Biochemist: Which surface does this 79-residue minibinder cover? The target is subunit IIB of a mannose/fructose/N-acetylgalactosamine PTS transporter from Rubrobacter.

Target: MPVRHVRIDERLIHGQVTVRWTREVGADLILVANDEVAADEMQKMLLPLSAPSGVKTEIVTVEEAAESLKSGEASRRRTFLIVKRPADVIRLLDSGVQIEEINVGNMSHREGSKQVKRSVSVTPEDVEAFRELDRRGVRMTARMMPEEGFKSFMEYLPGVAG

Starting binder: MIEQEAYDEEKGITLKLVYDPDDLDKALVAVHKDGKPWTSGEVEPLRRGWVRVTVLNALDPDEVLAVYEVPVLLPSDLQ

Predicted structure:
Amino acid sequence: MPVRHVRIDERLIHGQVTVRWTREVGADLILVANDEVAADEMQKMLLPLSAPSGVKTEIVTVEEAAESLKSGEASRRRTFLIVKRPADVIRLLDSGVQIEEINVGNMSHREGSKQVKRSVSVTPEDVEAFRELDRRGVRMTARMMPEEGFKSFMEYLPGVAG
Amino acid sequence: MIEQEAYDEEKGITLKLVYDPDDLDKALVAVHKDGKPWTSGEVEPLRRGWVRVTVLNALDPDEVLAVYEVPVLLPSDLQ
């Protein structure tokens, strides 16, 4: 079963944004793929508290997420996949996970980053990763909420007019 | 590790704190409104036995919606 939605969101699971997207895509599993968070017991306790009731939440490494999406529980569920960075998507693709579209939701300001959209700041490394995803044919939207239009995220990146 | 709630009845806000009394710099919060997951927040030590909770706008995390001072357990409270 293909993943229902893939979102880049540095806050991962955070209240009404996550609730709204979960309902929009009809997910019965929220899968967070991030190596640092998967090793953080306090965050693993906290994040499900910010998720909608009645939806299973799992927080795993990128490798574990890839295995689950290919042949495990996430392959049998209506999965909403959340990652922090575009590089995490590349790791999933390199592991054989099928991803045709991602949504760039939230990327916080960091040293060396440039804001390209409200709530989306990217480093040079992020830009390179996004260009690689584009070259691989991954479609990219930039929607905080489902009501936003389907403008391509690539229109916001440095080196694109605007 | 402690799970603790604080409530603002007037605004219908529930702060769901997760923390270790021995390491308040790592404290976390989930913020509910009217019984439902609502937004994110930040927690920082304020003074002995207290933390500051900053409630952020889910759509714009640069916007602060509320600030609370919340009492927390001390390590000695667990003995």
């Amino acid at each position: 079963m293909p993943v229902r939605h893939v979102r880049i969101d540095e806050r991962l699971i955070h209240g009404q944004v996550t609730v709204r997207w979960t309902r929009e895509v009809g997910a019965d599993l929220i899968l967070v793929a991030n190596d640092e968070v998967a090793a953080d017991e306090m965050q693993k306790m906290l994040l499900p508290l910010s998720a909608p009731s009645g939806v299973k939440t799992e927080i795993v490494t990128v490798e574990e997420a890839a295995e689950s999406l290919k042949s495990g529980e996430a392959s049998r569920r209506r999965t909403f996949l959340i990652v922090k960075r575009p590089a995490d998507v590349i790791r999933l693709l390199d592991s054989g996970v099928q991803i045709e579209e991602i949504n760039v939701g939230n990327m916080s300001h960091r040293e060396g980053s440039k804001q390209v959209k409200r709530s989306v700041s990217v480093t040079p490394e992020d830009v390179e990763a996004f260009r690689e995803l584009d070259r691989r044919g991954v479609r990219m939207t930039a929607r905080m909420m489902p009501e936003e239009g389907f403008k391509s995220f690539m229109e916001y990146l440095p080196g694109v007019a605007g | 590790m402690i799970e603790q709630e604080a409530y603002d009845e007037e605004k219908g806000i529930t702060l769901k704190l997760v923390y270790d009394p021995d390491d308040l710099d790592k404290a976390l919060v989930a913020v509910h409104k009217d019984g439902k997951p609502w937004t994110s927040g930040e927690v920082e030590p304020l003074r002995r036995g207290w933390v500051r909770v900053t409630v952020l706008n889910a759509l714009d995390p640069d916007e602060v919606l509320a600030v609370y001072e919340v009492p927390v357990l001390l390590p000695s409270d667990l003995q």

Structural biologist: It covers a greasy helical patch formed by the target's Met42, Met45, Leu46 and Leu49, a more polar stretch from Arg11 to Gln16, and the loop residue Met145. All structures and outcomes here are computed, with no experiment behind them.

Biochemist: The binder's strand residue Leu28 rests against target Met42, Gln43 and Leu46. Is leucine 28 to tyrosine predicted to bind worse than the start?

Structural biologist: Yes, worse, so the start remains our reference, the best design so far. Tyrosine keeps those neighbours and adds a hydrogen bond to target Asp40, but its rigid ring may fit the helix less well.

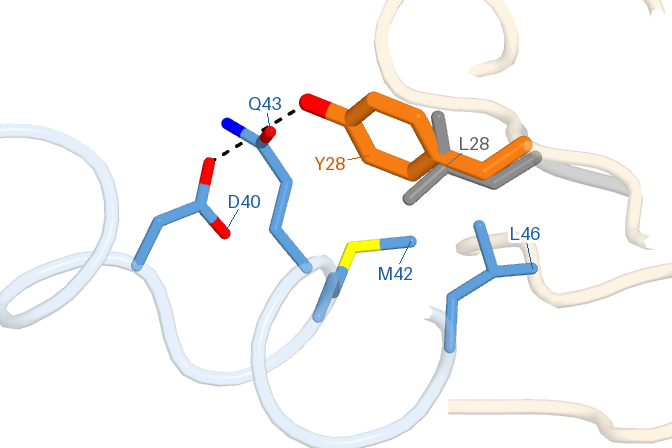
Leucine 28 to tyrosine, with the old side chain gray, the new one orange, and target Asp40, Met42, Gln43 and Leu46 blue. Each close-up shows one of several predicted models, with close polar atoms joined by dashes; the text follows the consensus of the predictions, so the two can differ.

Biochemist: Would leucine 28 to glycine hurt, together with valine 29 to tyrosine, where the valine only grazes target Leu46?

Structural biologist: Yes, it's predicted to hurt badly. The binder cannot be placed with confidence, so contacts offer no explanation. Glycine may both remove hydrophobic contact and loosen the strand, though the tyrosine could also contribute.

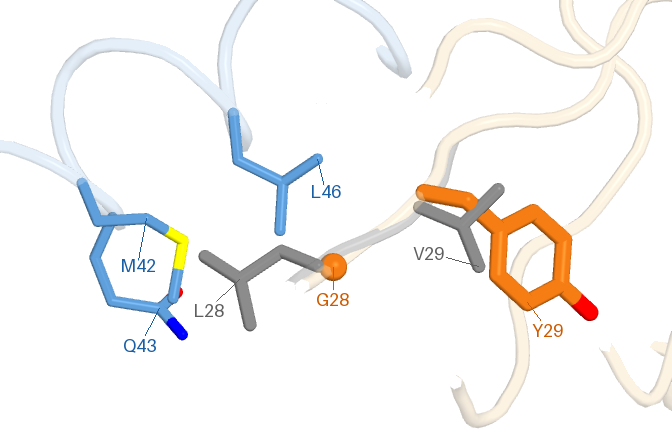
Leucine 28 to glycine and valine 29 to tyrosine, with target Met42, Gln43 and Leu46.

Biochemist: The binder's first strand touches target Met45 through Glu3. Does glutamate 3 to aspartate, with leucine 28 to phenylalanine, lose or gain affinity?

Structural biologist: It loses a great deal of predicted affinity. Both residues keep their partners, so the cause is unclear, although the tyrosine variant also suggests that rings suit position 28 poorly.

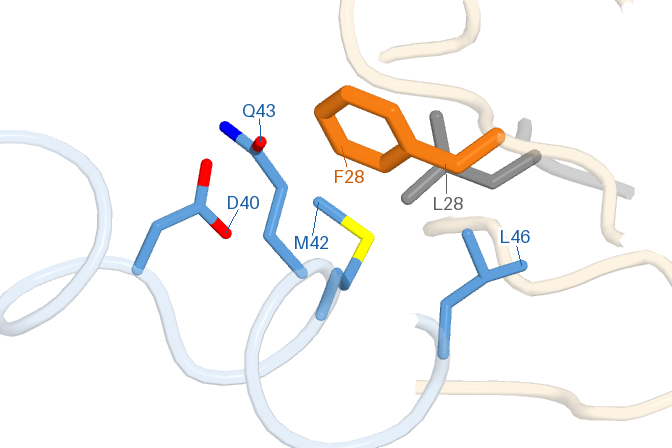
Leucine 28 to phenylalanine, with target Asp40, Met42, Gln43 and Leu46.

Biochemist: The binder's Val18, on a strand, meets target Met42, Met45 and Leu46. Its loop residue Ala58 touches target Gln16 and makes a backbone hydrogen bond to Arg11. Does binding survive valine 18 to leucine and alanine 58 to glutamate intact?

Structural biologist: No, it weakens in the prediction. Glu58 gains hydrogen bonds to target His14 and the backbone of Gln16 and Val17, but Leu18 loses Met42, and the binder's Pro61 leaves Arg11. Either larger side chain could be shifting the fit.

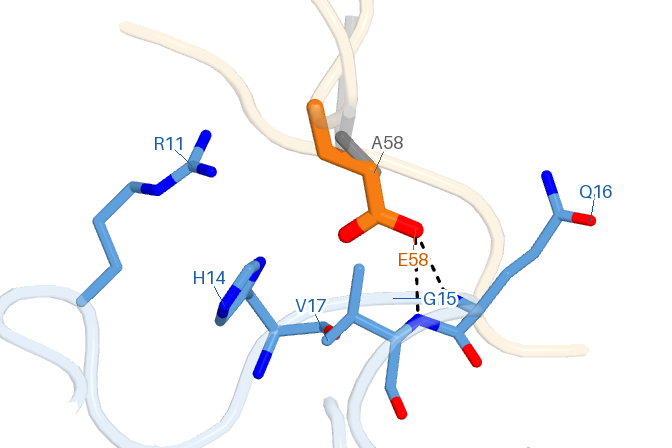
Alanine 58 to glutamate, with target Arg11, His14, Gly15, Gln16 and Val17.

Biochemist: How does glutamate 3 to arginine fare alone, at that contact with target Met45?

Structural biologist: It fares better in the model and becomes the reference. Arg3 reaches target Leu49 as well as Met45. No salt bridge appears, so its long hydrocarbon stem probably helps by covering the greasy patch.

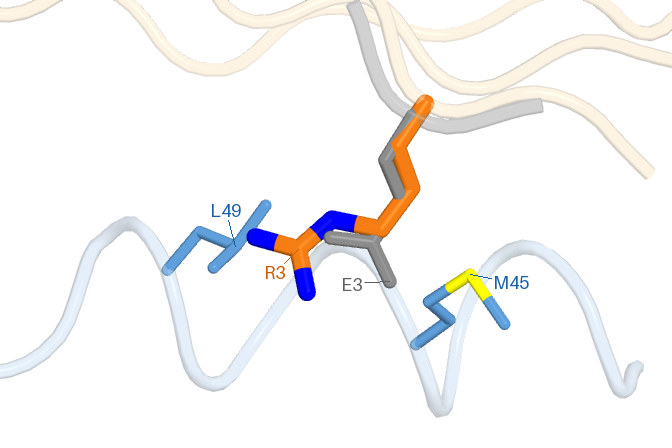
Glutamate 3 to arginine, with target Met45 and Leu49.

Biochemist: The binder's Trp38, on another strand, hydrogen-bonds to target Gln16 through its backbone. Should tryptophan 38 to phenylalanine bind worse?

Structural biologist: No, it is expected to bind about the same, and the reference stays. The backbone pairing persists and the smaller ring lies against Gln16, so the indole seems dispensable.

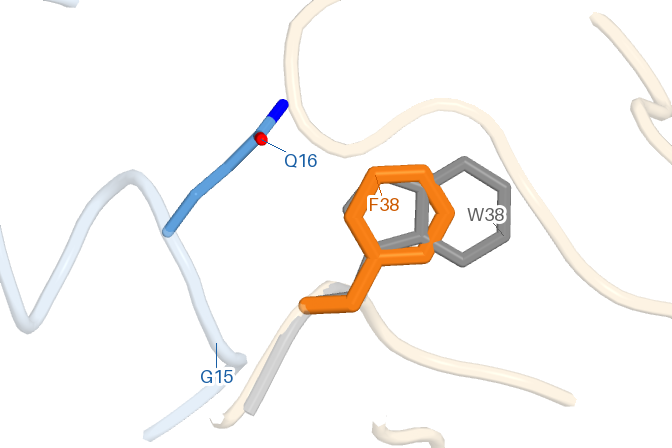
Tryptophan 38 to phenylalanine, with target Gly15 and Gln16.

Biochemist: The binder's Lys36 has no lasting target contact, and Ala58 still sits by target Arg11 and Gln16. Would lysine 36 to glutamate with alanine 58 to aspartate hurt?

Structural biologist: No, it's predicted to help, and both carry forward. Glu36 forms a salt bridge with target Arg23, while Asp58 forms one with Arg11 and hydrogen-bonds to His14. Matching the target's positive charges is the likely benefit, though I cannot divide the credit.

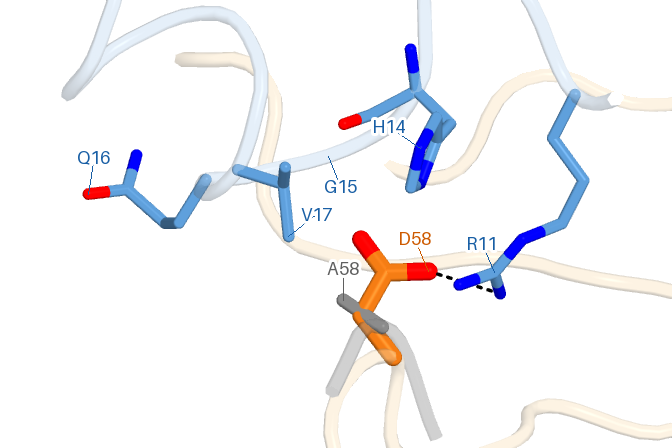
Alanine 58 to aspartate, with target Arg11, His14, Gly15, Gln16 and Val17.

Biochemist: The binder's terminal Met1 lies against target Glu41, Met42 and Met45. Does methionine 1 to leucine lose or gain affinity?

Structural biologist: Neither, by prediction, so methionine stays. Leucine touches the same residues, presumably because it is similar in size and hydrophobicity.

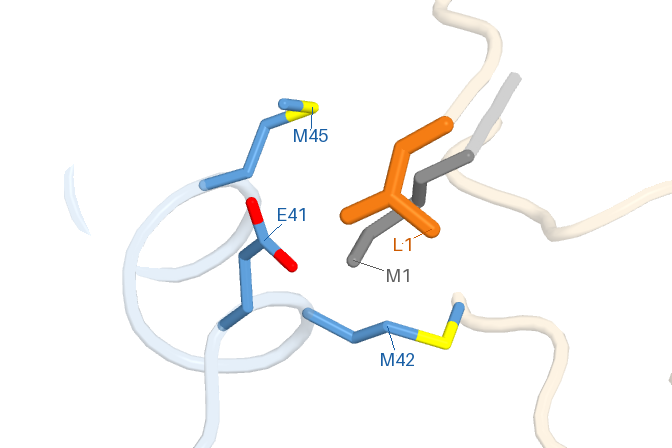
Methionine 1 to leucine, with target Glu41, Met42 and Met45.

Biochemist: Does binding survive tryptophan 38 to phenylalanine, threonine 39 to serine and glutamate 42 to lysine? The tryptophan pairs with target Gln16, the threonine skims Gly15, and the glutamate has no stable partner.

Structural biologist: Yes, and predicted binding improves, making this the reference. Phe38 leans on Gln16, and the binder's Pro37 and Asp58 now meet Gly15. Ser39 makes only light contact and Lys42 nothing lasting. Phenylalanine alone was neutral earlier, so the combination may let this strand settle more snugly.

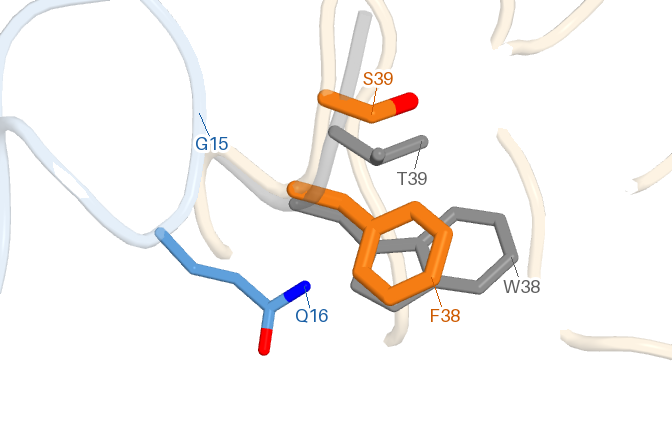
Tryptophan 38 to phenylalanine and threonine 39 to serine, with target Gly15 and Gln16.

Biochemist: How do valine 18 to alanine, phenylalanine 38 to histidine and serine 39 to valine fare? The old residues cover target Met45 and Leu46, hold Gln16, and brush Gly15 and Gln16, respectively.

Structural biologist: Far worse in the model. Ala18 trades Met45 for Met42, His38 keeps the backbone pairing but lies against target Val19, and the binder's Glu36 loses its salt bridge. Val39 still brushes Gly15. Both parts of the interface probably suffer.

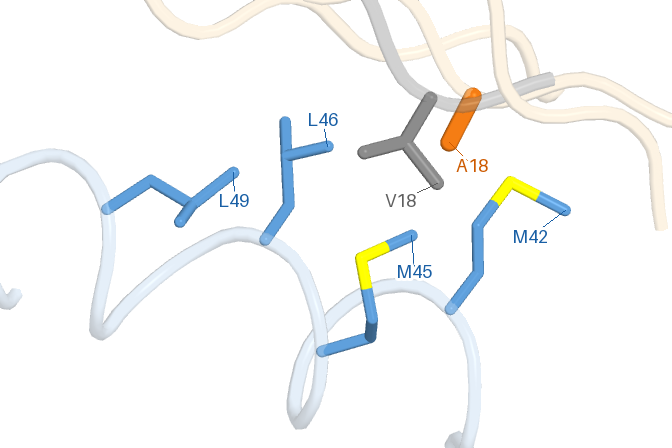
Valine 18 to alanine, with target Met42, Met45, Leu46 and Leu49.

Biochemist: In the binder's loops, Asp20 grazes target Met42, Ser40 hydrogen-bonds to Arg11, and Leu59 touches Met145. Should aspartate 20 to glycine, serine 40 to valine and leucine 59 to isoleucine bind worse?

Structural biologist: Yes, far worse by prediction. Ile59 adds contacts with target Ser119 and Met144, and Gly20 stays marginal. But Val40 has no hydroxyl for Arg11, and the binder's Phe38 loses its hold on Gln16, which plausibly outweighs the additions.

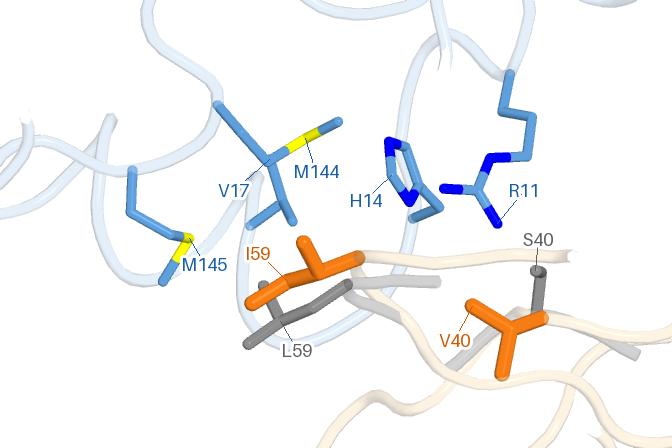
Leucine 59 to isoleucine and serine 40 to valine, with target Arg11, His14, Val17, Met144 and Met145.

Biochemist: Would arginine 3 to leucine, alanine 30 to valine and phenylalanine 38 to serine hurt? Those residues currently meet target Met45, Leu49 and Gln16, respectively.

Structural biologist: Yes, severely, the model says. Val30 adds target Leu46 and Ser50, but Leu3 hardly reaches the helix, and Ser38 keeps only the backbone pairing. Lost side-chain coverage is one possible cause, and crowding by valine another.

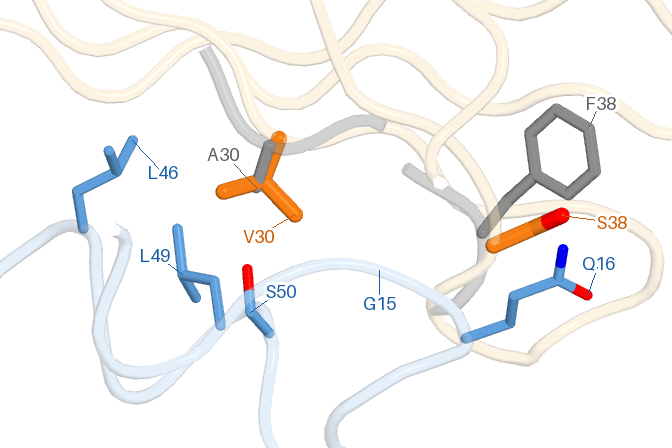
Alanine 30 to valine and phenylalanine 38 to serine, with target Gly15, Gln16, Leu46, Leu49 and Ser50.

Biochemist: Does valine 18 to glutamate, against target Met45 and Leu46, with phenylalanine 38 to leucine, against Gln16, lose or gain affinity?

Structural biologist: Predicted affinity falls sharply. Glu18 puts a charge against target Met42 and Leu46, where shedding water is probably costly. Leu38 retains only the backbone pairing, so it may share the blame.

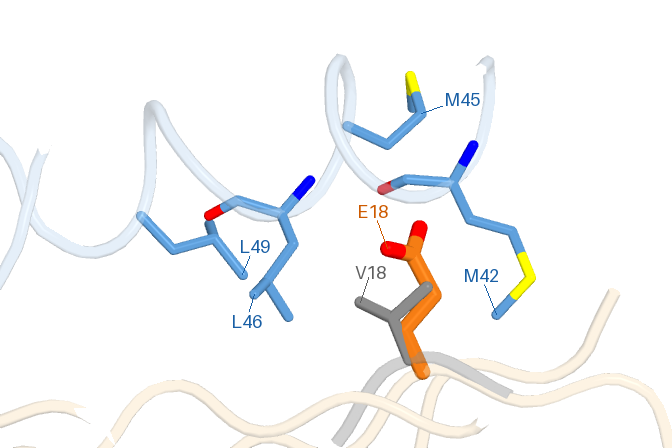
Valine 18 to glutamate, with target Met42, Met45, Leu46 and Leu49.

Biochemist: Does binding survive arginine 3 to glutamate, leucine 28 to tyrosine and aspartate 58 to glycine? The first two sit on the target's greasy helix, while Asp58 engages its Arg11, His14 and the backbone of Gln16 and Val17.

Structural biologist: No, it is predicted to weaken greatly. Glu3 and Tyr28 keep the helix contacts, but Gly58 retains only the backbone bond to Arg11. Losing that polar network probably matters, though the other two residues were each less favorable in earlier comparisons too.

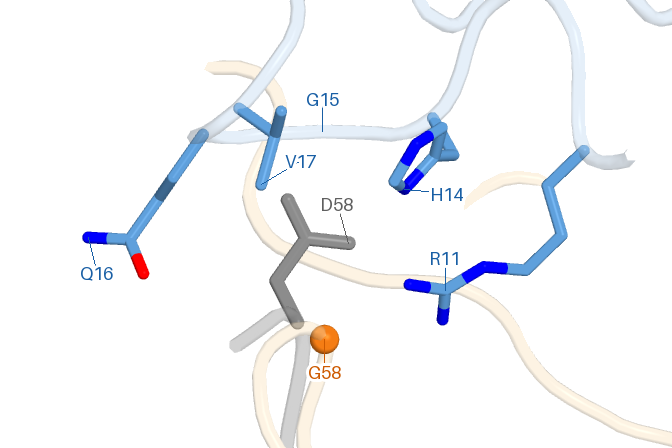
Aspartate 58 to glycine, with target Arg11, His14, Gly15, Gln16 and Val17.

Biochemist: How do arginine 3 to lysine, phenylalanine 38 to threonine and proline 71 to aspartate fare? The arginine touches target Met45, the phenylalanine holds Gln16, and the proline has no regular contact.

Structural biologist: Much worse in the prediction. Lys3 keeps Met45 and Asp71 stays out of the interface, but Thr38 loses even the backbone pairing with Gln16. That is the likeliest cause, although effects on the binder's fold remain possible.

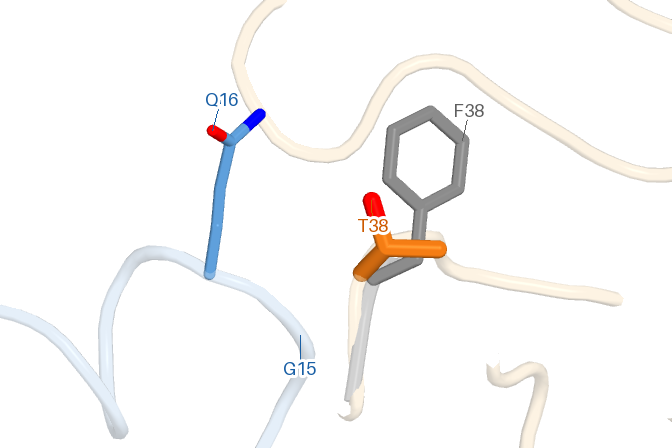
Phenylalanine 38 to threonine, with target Gly15 and Gln16.

Biochemist: The binder's Lys16 skims target Leu46 and Leu49, its Glu36 pairs with Arg23, and its Leu59 touches Met145. Should lysine 16 to glutamine, glutamate 36 to tyrosine and leucine 59 to glutamate bind worse?

Structural biologist: No, about the same in the model, so the reference stands. The new glutamine settles against Leu49 and Glu59 still touches Met145, while Tyr36 gives up the salt bridge. That bridge is either dispensable or compensated for.

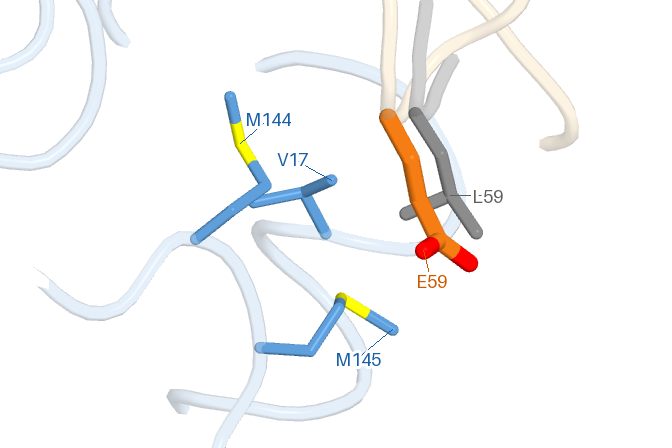
Leucine 59 to glutamate, with target Val17, Met144 and Met145.

Biochemist: Would arginine 48 to lysine hurt, in a binder loop with no persistent target contact?

Structural biologist: No, no real effect is predicted, and arginine stays. Lysine preserves the charge and likewise stays out of the interface.

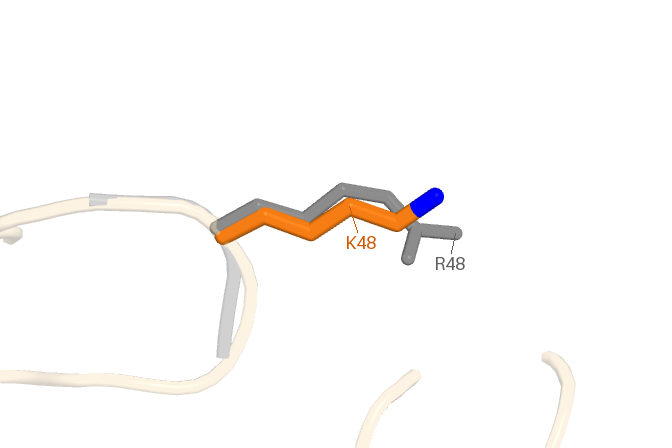
Arginine 48 to lysine, with no target residue close enough to draw.

Biochemist: Which design is best overall?

Structural biologist: The one carrying Arg3, Glu36, Phe38, Ser39, Lys42 and Asp58. It is predicted to bind far better than the start, with a confidently modelled interface that also pairs its Asp60 with target Arg118.

Final binder: MIRQEAYDEEKGITLKLVYDPDDLDKALVAVHKDGEPFSSGKVEPLRRGWVRVTVLNDLDPDEVLAVYEVPVLLPSDLQ

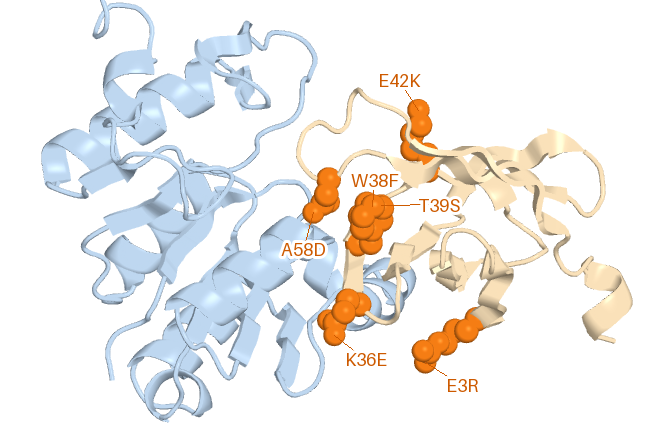
The final complex, with the target pale blue, the binder pale orange, and side chains that differ from the start as orange spheres.

Biochemist: So what does this target want from a binder?

Structural biologist: Against its helix from Met42 to Leu49, the predictions favor aliphatic side chains: the binder's Val18, Leu28 and Ala30, methionine or leucine at position 1, and the long Arg3.

On the polar side, they favor an aromatic residue, phenylalanine or tryptophan, at binder position 38, with its backbone paired to target Gln16. Asp58 and Ser40 suit target Arg11, and the aspartate also engages His14. Glu36 complements target Arg23 but appears replaceable, as does the binder's Leu59.

They disfavor a ring or glycine at binder position 28, a charge at 18, small or aliphatic residues at 38, and removal of the polar groups at 40 and 58. Most of those warnings come from combined substitutions, so individual blame is uncertain.